The target is phosphoribosylpyrophosphate synthetase from Psychroflexus, possibly a single domain of it.

Target sequence: MDTQTLSQKIEELKQKGYLVNYSVKDNRIVNQDEKIELKIDDLIIDDFFRFEGMSNPSDTSILYAINTENGKKGTLVEGYGVNSSISKALAEKIK

Starting nanobody, numbered sequentially along the chain: EVQLVESGGGVVQPGGSLRLSCVASRITSDDKSMAWYRQTPGNQRDWLATILSEGDTNYADSVKGRFTVSRDNAKNTVYLQMNSLRPEDTALYYCRDTLDDYWGQGTLVTVSS

In silico complex, binder last:
């Protein structure tokens, strides 16, 4: 188990070439650098890392190391929970 | 430096099975995310399956249900069990250390029609 912070792990992944900033916007995955929407089925999840909130464990964040078929490696940070359709779909993809 | 060596490729008839192995030549203490890719001539390497550092798995739709990735960390080895093989599965198969981007030299699988 890695004891790094979220920010430290993001920087580590950037040094390994995970440079694209992926985000969830309006219940879709977006490549923020190119303003392009992506389907979850087109993502390759290279790994993920959990980071718990200090005050409330339910404030967990998940950092995904994302790849695609065209090699656009990047990061996606998501709040851990079952109430978002994107969060559920990502969890189902790696189970 | 990490060196990855694939093995287990060969010639098999359609419907057959093979198990590929990927051995790290240098011992590491960490569970690493490891992936399998394949390549046909003139094409890019296609992602097939990944086993994540915590043991979860992720498969391309084209192989889901037929291929299974697994690992034995005591042996620094990742496996790809390939079942119900088809002629279109003929390719050079590579393993990859996904986050550090190291690749093996590949092992050839031929599914004869």
């Amino acid at each position: 188990m890695d004891t790094q912070t979220l920010s430290q792990k993001i920087e580590e992944l950037k040094q390994k070439g995970y440079l694209v900033n992926y985000s969830v916007k309006d219940n879709r995955i977006v490549n923020q650098d190119e303003k392009i929407e992506l389907k979850i089925d087109d993502l390759i999840i290279d790994d993920f890392f959990r980071f718990e909130g200090m005050s409330n464990p339910s404030d967990t964040s998940i950092l995904y190391a994302i790849n695609t078929e065209n090699g656009k490696k990047g990061t996606l940070v998501e709040g851990y929970g079952v109430n978002s359709s994107i969060s559920k779909a990502l969890a189902e993809k790696i189970k | 430096e990490v060196q990855l060596v694939e093995s287990g490729g060969g010639v098999v008839q359609p419907g057959g099975s093979l198990r590929l192995s990927c051995v790290a030549s240098r011992i590491t203490s960490d569970d690493k995310s490891m992936a399998w890719y394949r390549q046909t001539p003139g094409n890019q390497r296609d992602w097939l399956a990944t086993i994540l550092s915590e043991g979860d798995t992720n498969y391309a739709d084209s192989v889901k249900g037929r291929f299974t990735v697994s690992r034995d960390n005591a042996k620094n080895t990742v496996y790809l069990q390939m079942n119900s093989l088809r002629p279109e599965d003929t390719a050079l198969y590579y393993c990859r250390d996904t986050l550090d981007d190291y690749w093996g030299q590949g092992t050839l699988v031929t599914v004869s029609s």

Every structure and binding effect described here is computed, not measured.

The predicted binding call for L99F in the nanobody's CDR3 is a large loss. In the starting design, our first baseline, L99 rests against the target's Y18 and D47. The variant cannot be placed reliably on the target, which suggests that a rigid aromatic ring fits this spot poorly.

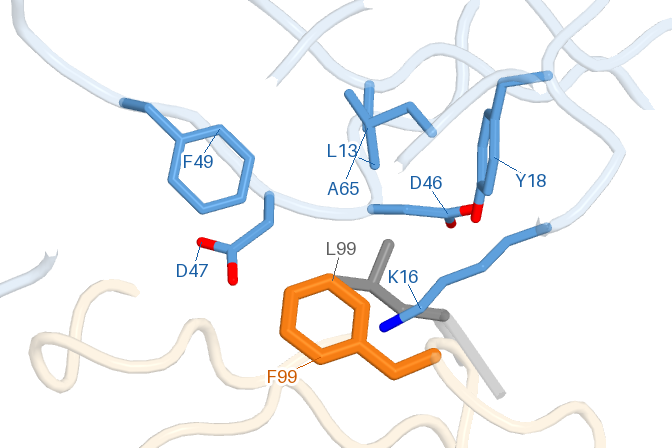
L99F overlaid on the baseline pose near target Y18 and D47, with the old side chain gray, the new one orange and target residues blue. The close-ups each come from a single predicted structure, whose polar contacts are dashed; some don't hold up in repeat predictions, and the text doesn't count them.

One would expect S33D/D56Y/N58R to bind much more weakly than the baseline. Binder S33 hydrogen-bonds to the backbone of target D46 and touches D47, so an aspartate there may be repelled. Binder D56 lies against target F48 and I94, and N58 bonds to the target's I45 backbone. No dependable pose emerges, and the blame cannot be divided.

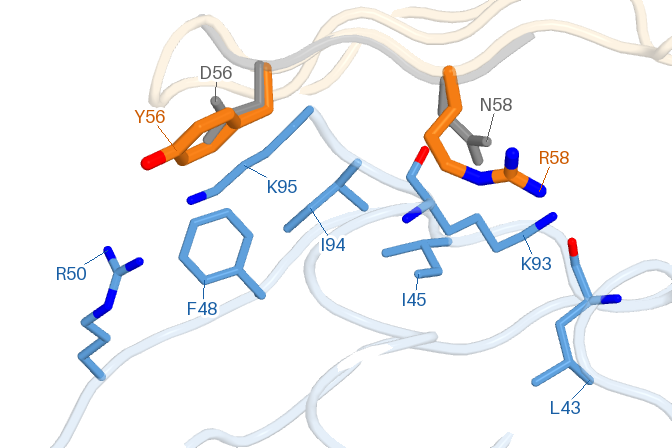
N58R and D56Y overlaid on the baseline pose near target I45, F48 and I94.

When S53H/T57L/D100E is modeled, the complex is strongly destabilized. All three original residues make polar contacts: S53 with target D47, T57 backbone to backbone with target I94, and D100 through a salt bridge to target K16. Histidine may be too bulky to replace the serine, but the design has no clear pose and tests no substitution alone.

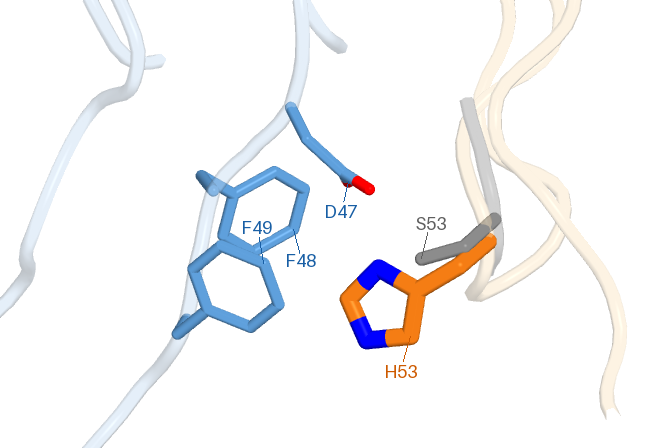
S53H beside target D47, F48 and F49.

For T50F in CDR2, the computed call is a large loss. Binder T50 only grazes target I44, I45 and D46, which might look like a gap worth filling. The variant finds no settled position, so the gap is perhaps too small for a phenyl ring.

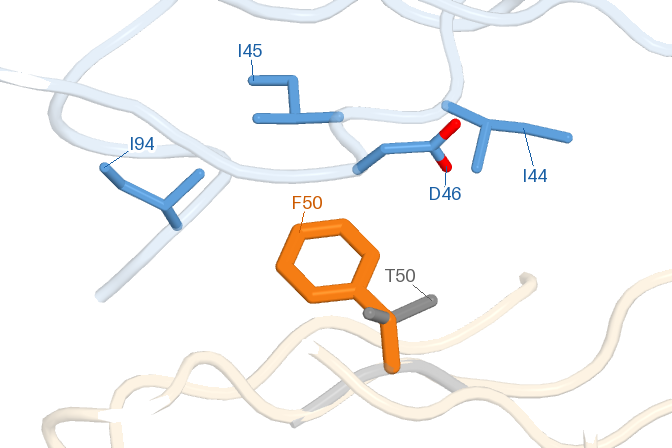
T50F overlaid on the baseline pose near target I44, I45 and D46.

One would expect L99I to bind more weakly than the baseline. Isoleucine is as large and hydrophobic as leucine but branches nearer the backbone. That may disturb the fit against target Y18 and D47 in this design, though the pose is too uncertain to show it.

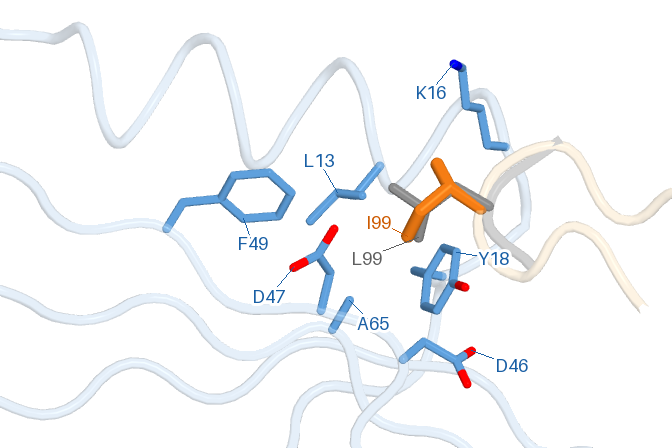
L99I among target L13, Y18, D46 and D47.

Modeling T98S sharply destabilizes the complex. Binder T98 leans on target D46, and serine keeps its hydroxyl while dropping its methyl group. No trustworthy pose results, hinting that the methyl matters for packing or for the shape of CDR3.

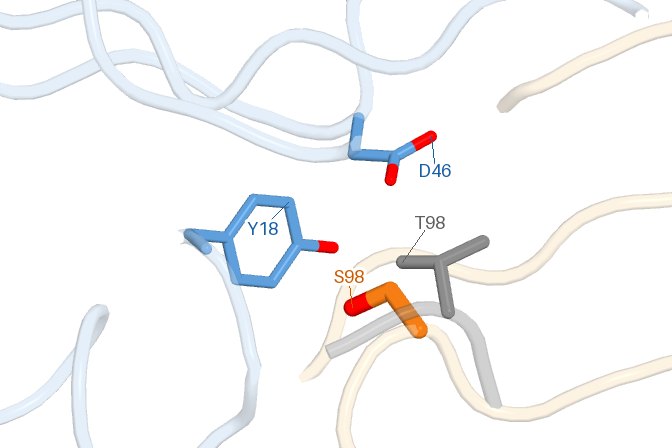
T98S overlaid on the baseline pose near target Y18 and D46.

The predicted call for N58Q in CDR2 is a gain. Glutamine keeps the hydrogen bond to the target's I45 backbone and now also packs against that residue, probably thanks to its extra methylene. Elsewhere, the backbone of binder T98 gains a bond to target Y18, while T57 loses its backbone bond to target I94. This design becomes the baseline.

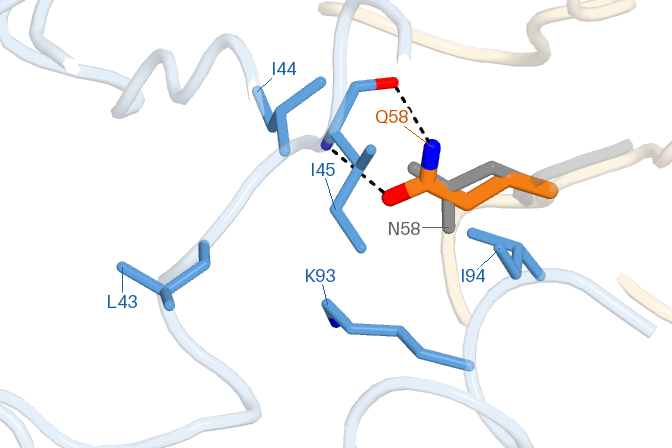
N58Q beside target I44, I45 and I94.

One would expect D56N to bind more tightly than this new baseline. Binder D56 touches only target I94 at this stage, whereas asparagine packs against both F48 and I94 and hydrogen-bonds to the I94 backbone. A neutral amide is plausibly easier to bury beside hydrophobic residues, and it can donate a hydrogen bond where a carboxylate cannot. N56 is carried forward with Q58.

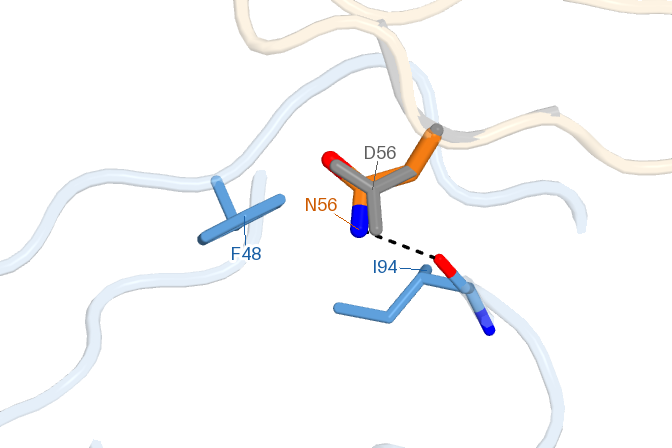
D56N beside target F48 and I94.

With S33R/E54W/T98W, the modeled complex is greatly destabilized. Binder S33 and T98 both hydrogen-bond to the target's D46 backbone, while E54 lies on target F48 and forms a salt bridge with target R50. Three large side chains could crowd this surface, and tryptophan cannot keep the salt bridge, but no reliable pose separates these effects.

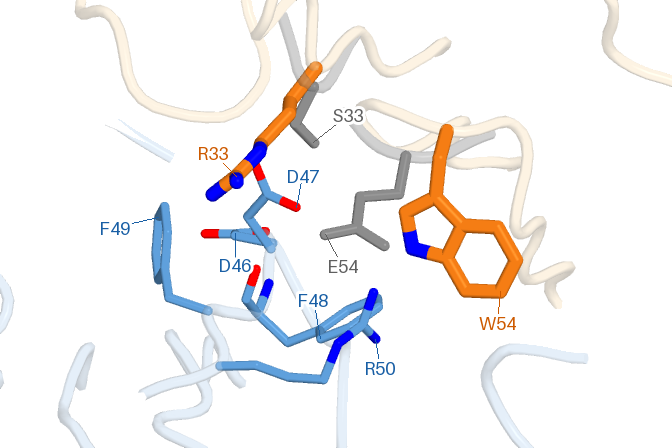
E54W and S33R overlaid on the baseline pose near target D46, D47, F48 and R50.

The computed call for L52I is a large loss. In CDR2, L52 sits on a hydrophobic patch formed by target I45, F48 and I94. Isoleucine keeps F48 and I94 but trades I45 for the charged D47. Its earlier branching may keep it from covering the patch, although this small change in contacts hardly explains so large an effect.

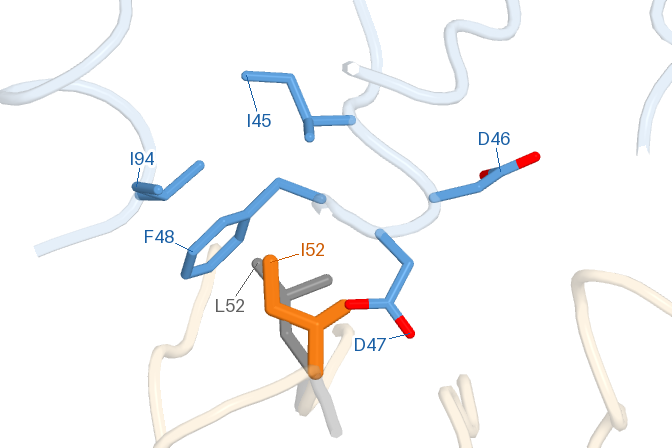
L52I among target I45, D47, F48 and I94.

One would expect E54L/T57E/Q58Y to bind far more weakly than the baseline. The design removes the acid that pairs with target R50 and the amide that bonds to target I45. It also adds an acid near target K93 and K95, which binder T57 only brushes. The pose is unresolved, and any attraction to those lysines evidently fails to compensate.

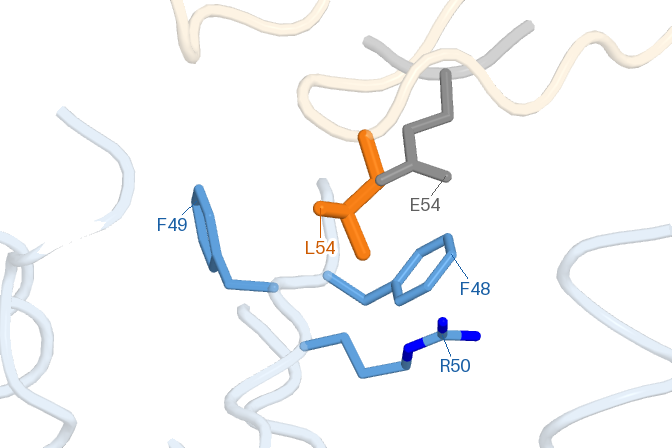
E54L beside target F48, F49 and R50.

When T98D is modeled, the complex is severely destabilized. Threonine packs against target D46 and bonds to its backbone, whereas the variant has no convincing pose. Aspartate would put one negative charge beside another and, like serine, it lacks threonine's methyl group.

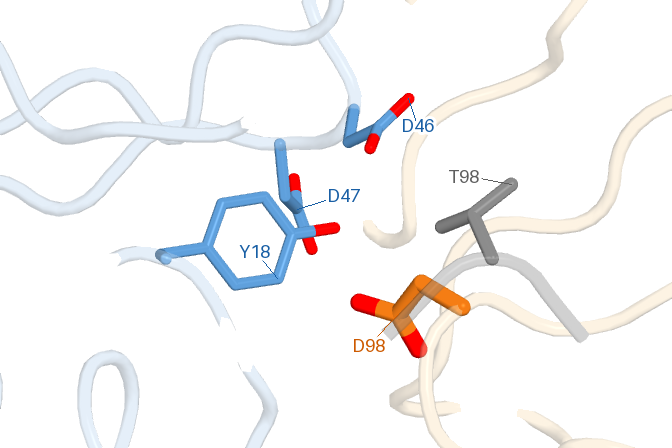
T98D overlaid on the baseline pose near target Y18, D46 and D47.

The predicted call for L52V/Q58L/T98W is a large loss. Valine has less reach across the target's I45, F48 and I94 patch, leucine cannot make Q58's side-chain hydrogen bond, and tryptophan replaces the compact threonine on target D46. Any of these could contribute, and the new contacts cannot be assigned with confidence.

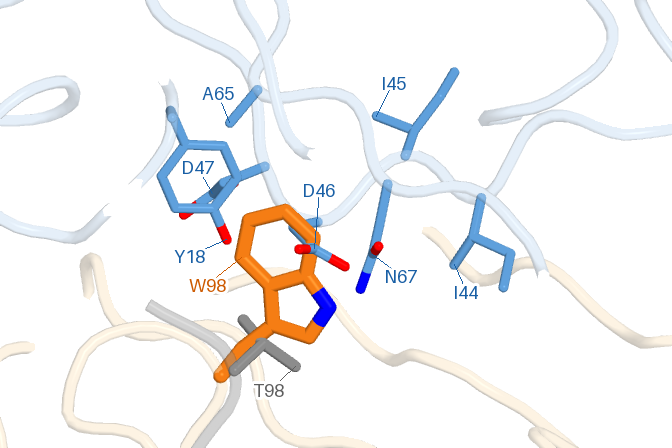
T98W overlaid on the baseline pose near target Y18, D46 and D47.

One would expect L52S to bind more weakly than the baseline. Serine keeps the contact with target F48 but loses I45 and I94, consistent with a need for hydrophobic coverage. The predicted penalty is smaller than for isoleucine, however, so hydrophobicity alone does not explain this position.

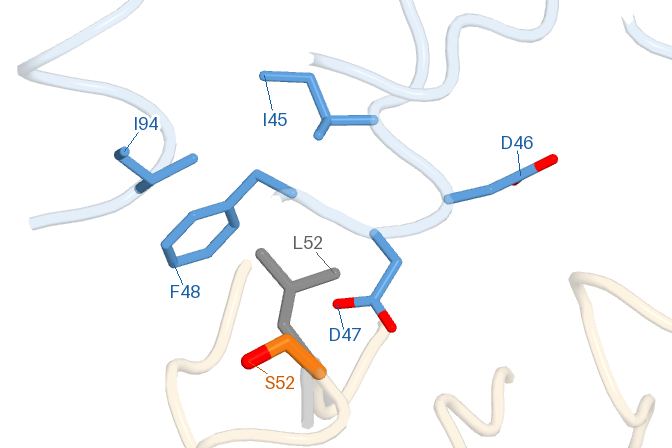
L52S near target I45, F48 and I94.

When L52F/R96K/L99I is modeled, the complex is stabilized. Binder F52 keeps target I45, F48 and I94 and extends over D46 and D47. Binder R96 sits close to the like-charged target K73, a pairing that disappears with K96, which merely skims target N67. Binder I99 touches target L13, Y18, D46 and D47, just as leucine does in the baseline.

Meanwhile, binder N56 stops packing on target I94, and Q58 leaves target I45 to rest on K93. Broader packing and reduced repulsion are both plausible sources of the gain. All three substitutions enter the baseline.

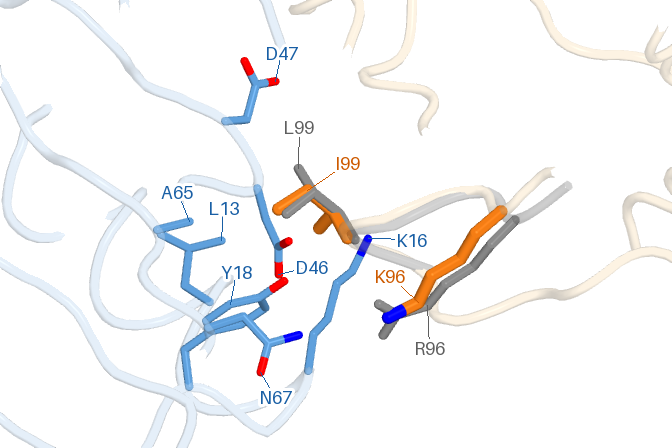
L99I and R96K near target L13, Y18, D46, D47 and N67.

The computed call for S33G/I99V/D100R is a large loss. Glycine gives up the hydrogen bond to the target's D46 backbone, and valine leaves target L13, Y18, D46 and D47 to touch K16. Arginine loses D100's salt bridge to that lysine and finds no stable partner. The whole binder shifts, so these changes cannot be read independently.

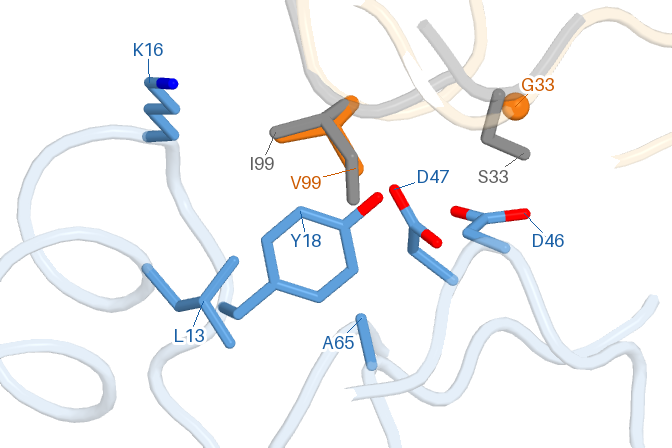
I99V and S33G near target K16, Y18, D46 and D47.

One would expect I99L to bind about as tightly as the baseline. Leucine meets the same target residues, L13, Y18, D46 and D47, and the baseline keeps I99. This reversal suggests that the triple substitution's gain comes from L52F, R96K or both. Because L99I is a predicted loss in the starting design, it also shows that an effect can depend on the surrounding sequence.

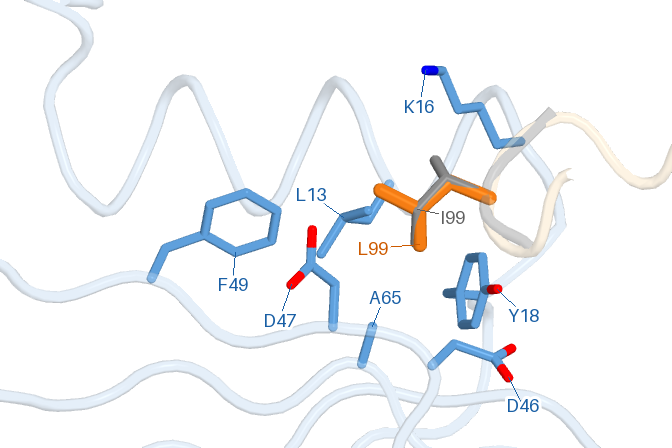
I99L among target L13, Y18, D46 and D47.

The best design carries L52F/D56N/N58Q/R96K/L99I. It has a confidently modeled interface and is predicted to bind far better than the starting nanobody.

Final sequence: EVQLVESGGGVVQPGGSLRLSCVASRITSDDKSMAWYRQTPGNQRDWLATIFSEGNTQYADSVKGRFTVSRDNAKNTVYLQMNSLRPEDTALYYCKDTIDDYWGQGTLVTVSS

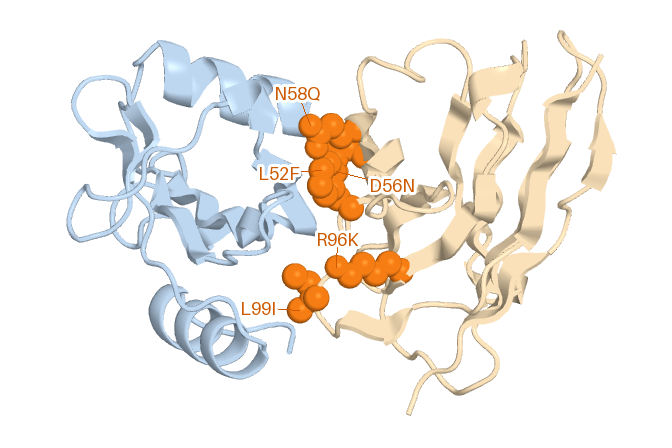
The final complex, with the target pale blue, the binder pale orange and side chains that differ from the start as orange spheres.

The predictions favor a binder that covers the target's strand from I44 to R50 and its flanking residues. Binder position 52 suits a broad hydrophobic side chain over target I45, F48 and I94, with phenylalanine in the best combination, while framework W47 rests on target I44. Neutral amides are favored at binder 56, beside target F48 and I94, and at 58, where glutamine ends up against target K93. Leucine or isoleucine at binder 99 serves the surface around target L13 and Y18.

The models also favor keeping binder S33, S53 and T98, small hydroxyl-bearing residues that hydrogen-bond to target D46 and D47. The acids E54 and D100 pair with target R50 and K16, although their evidence, like that for both serines and for lysine at 96, comes only from combined substitutions. The single substitutions argue against phenylalanine at binder 50 or 99, isoleucine or serine at 52, and serine or aspartate at 98.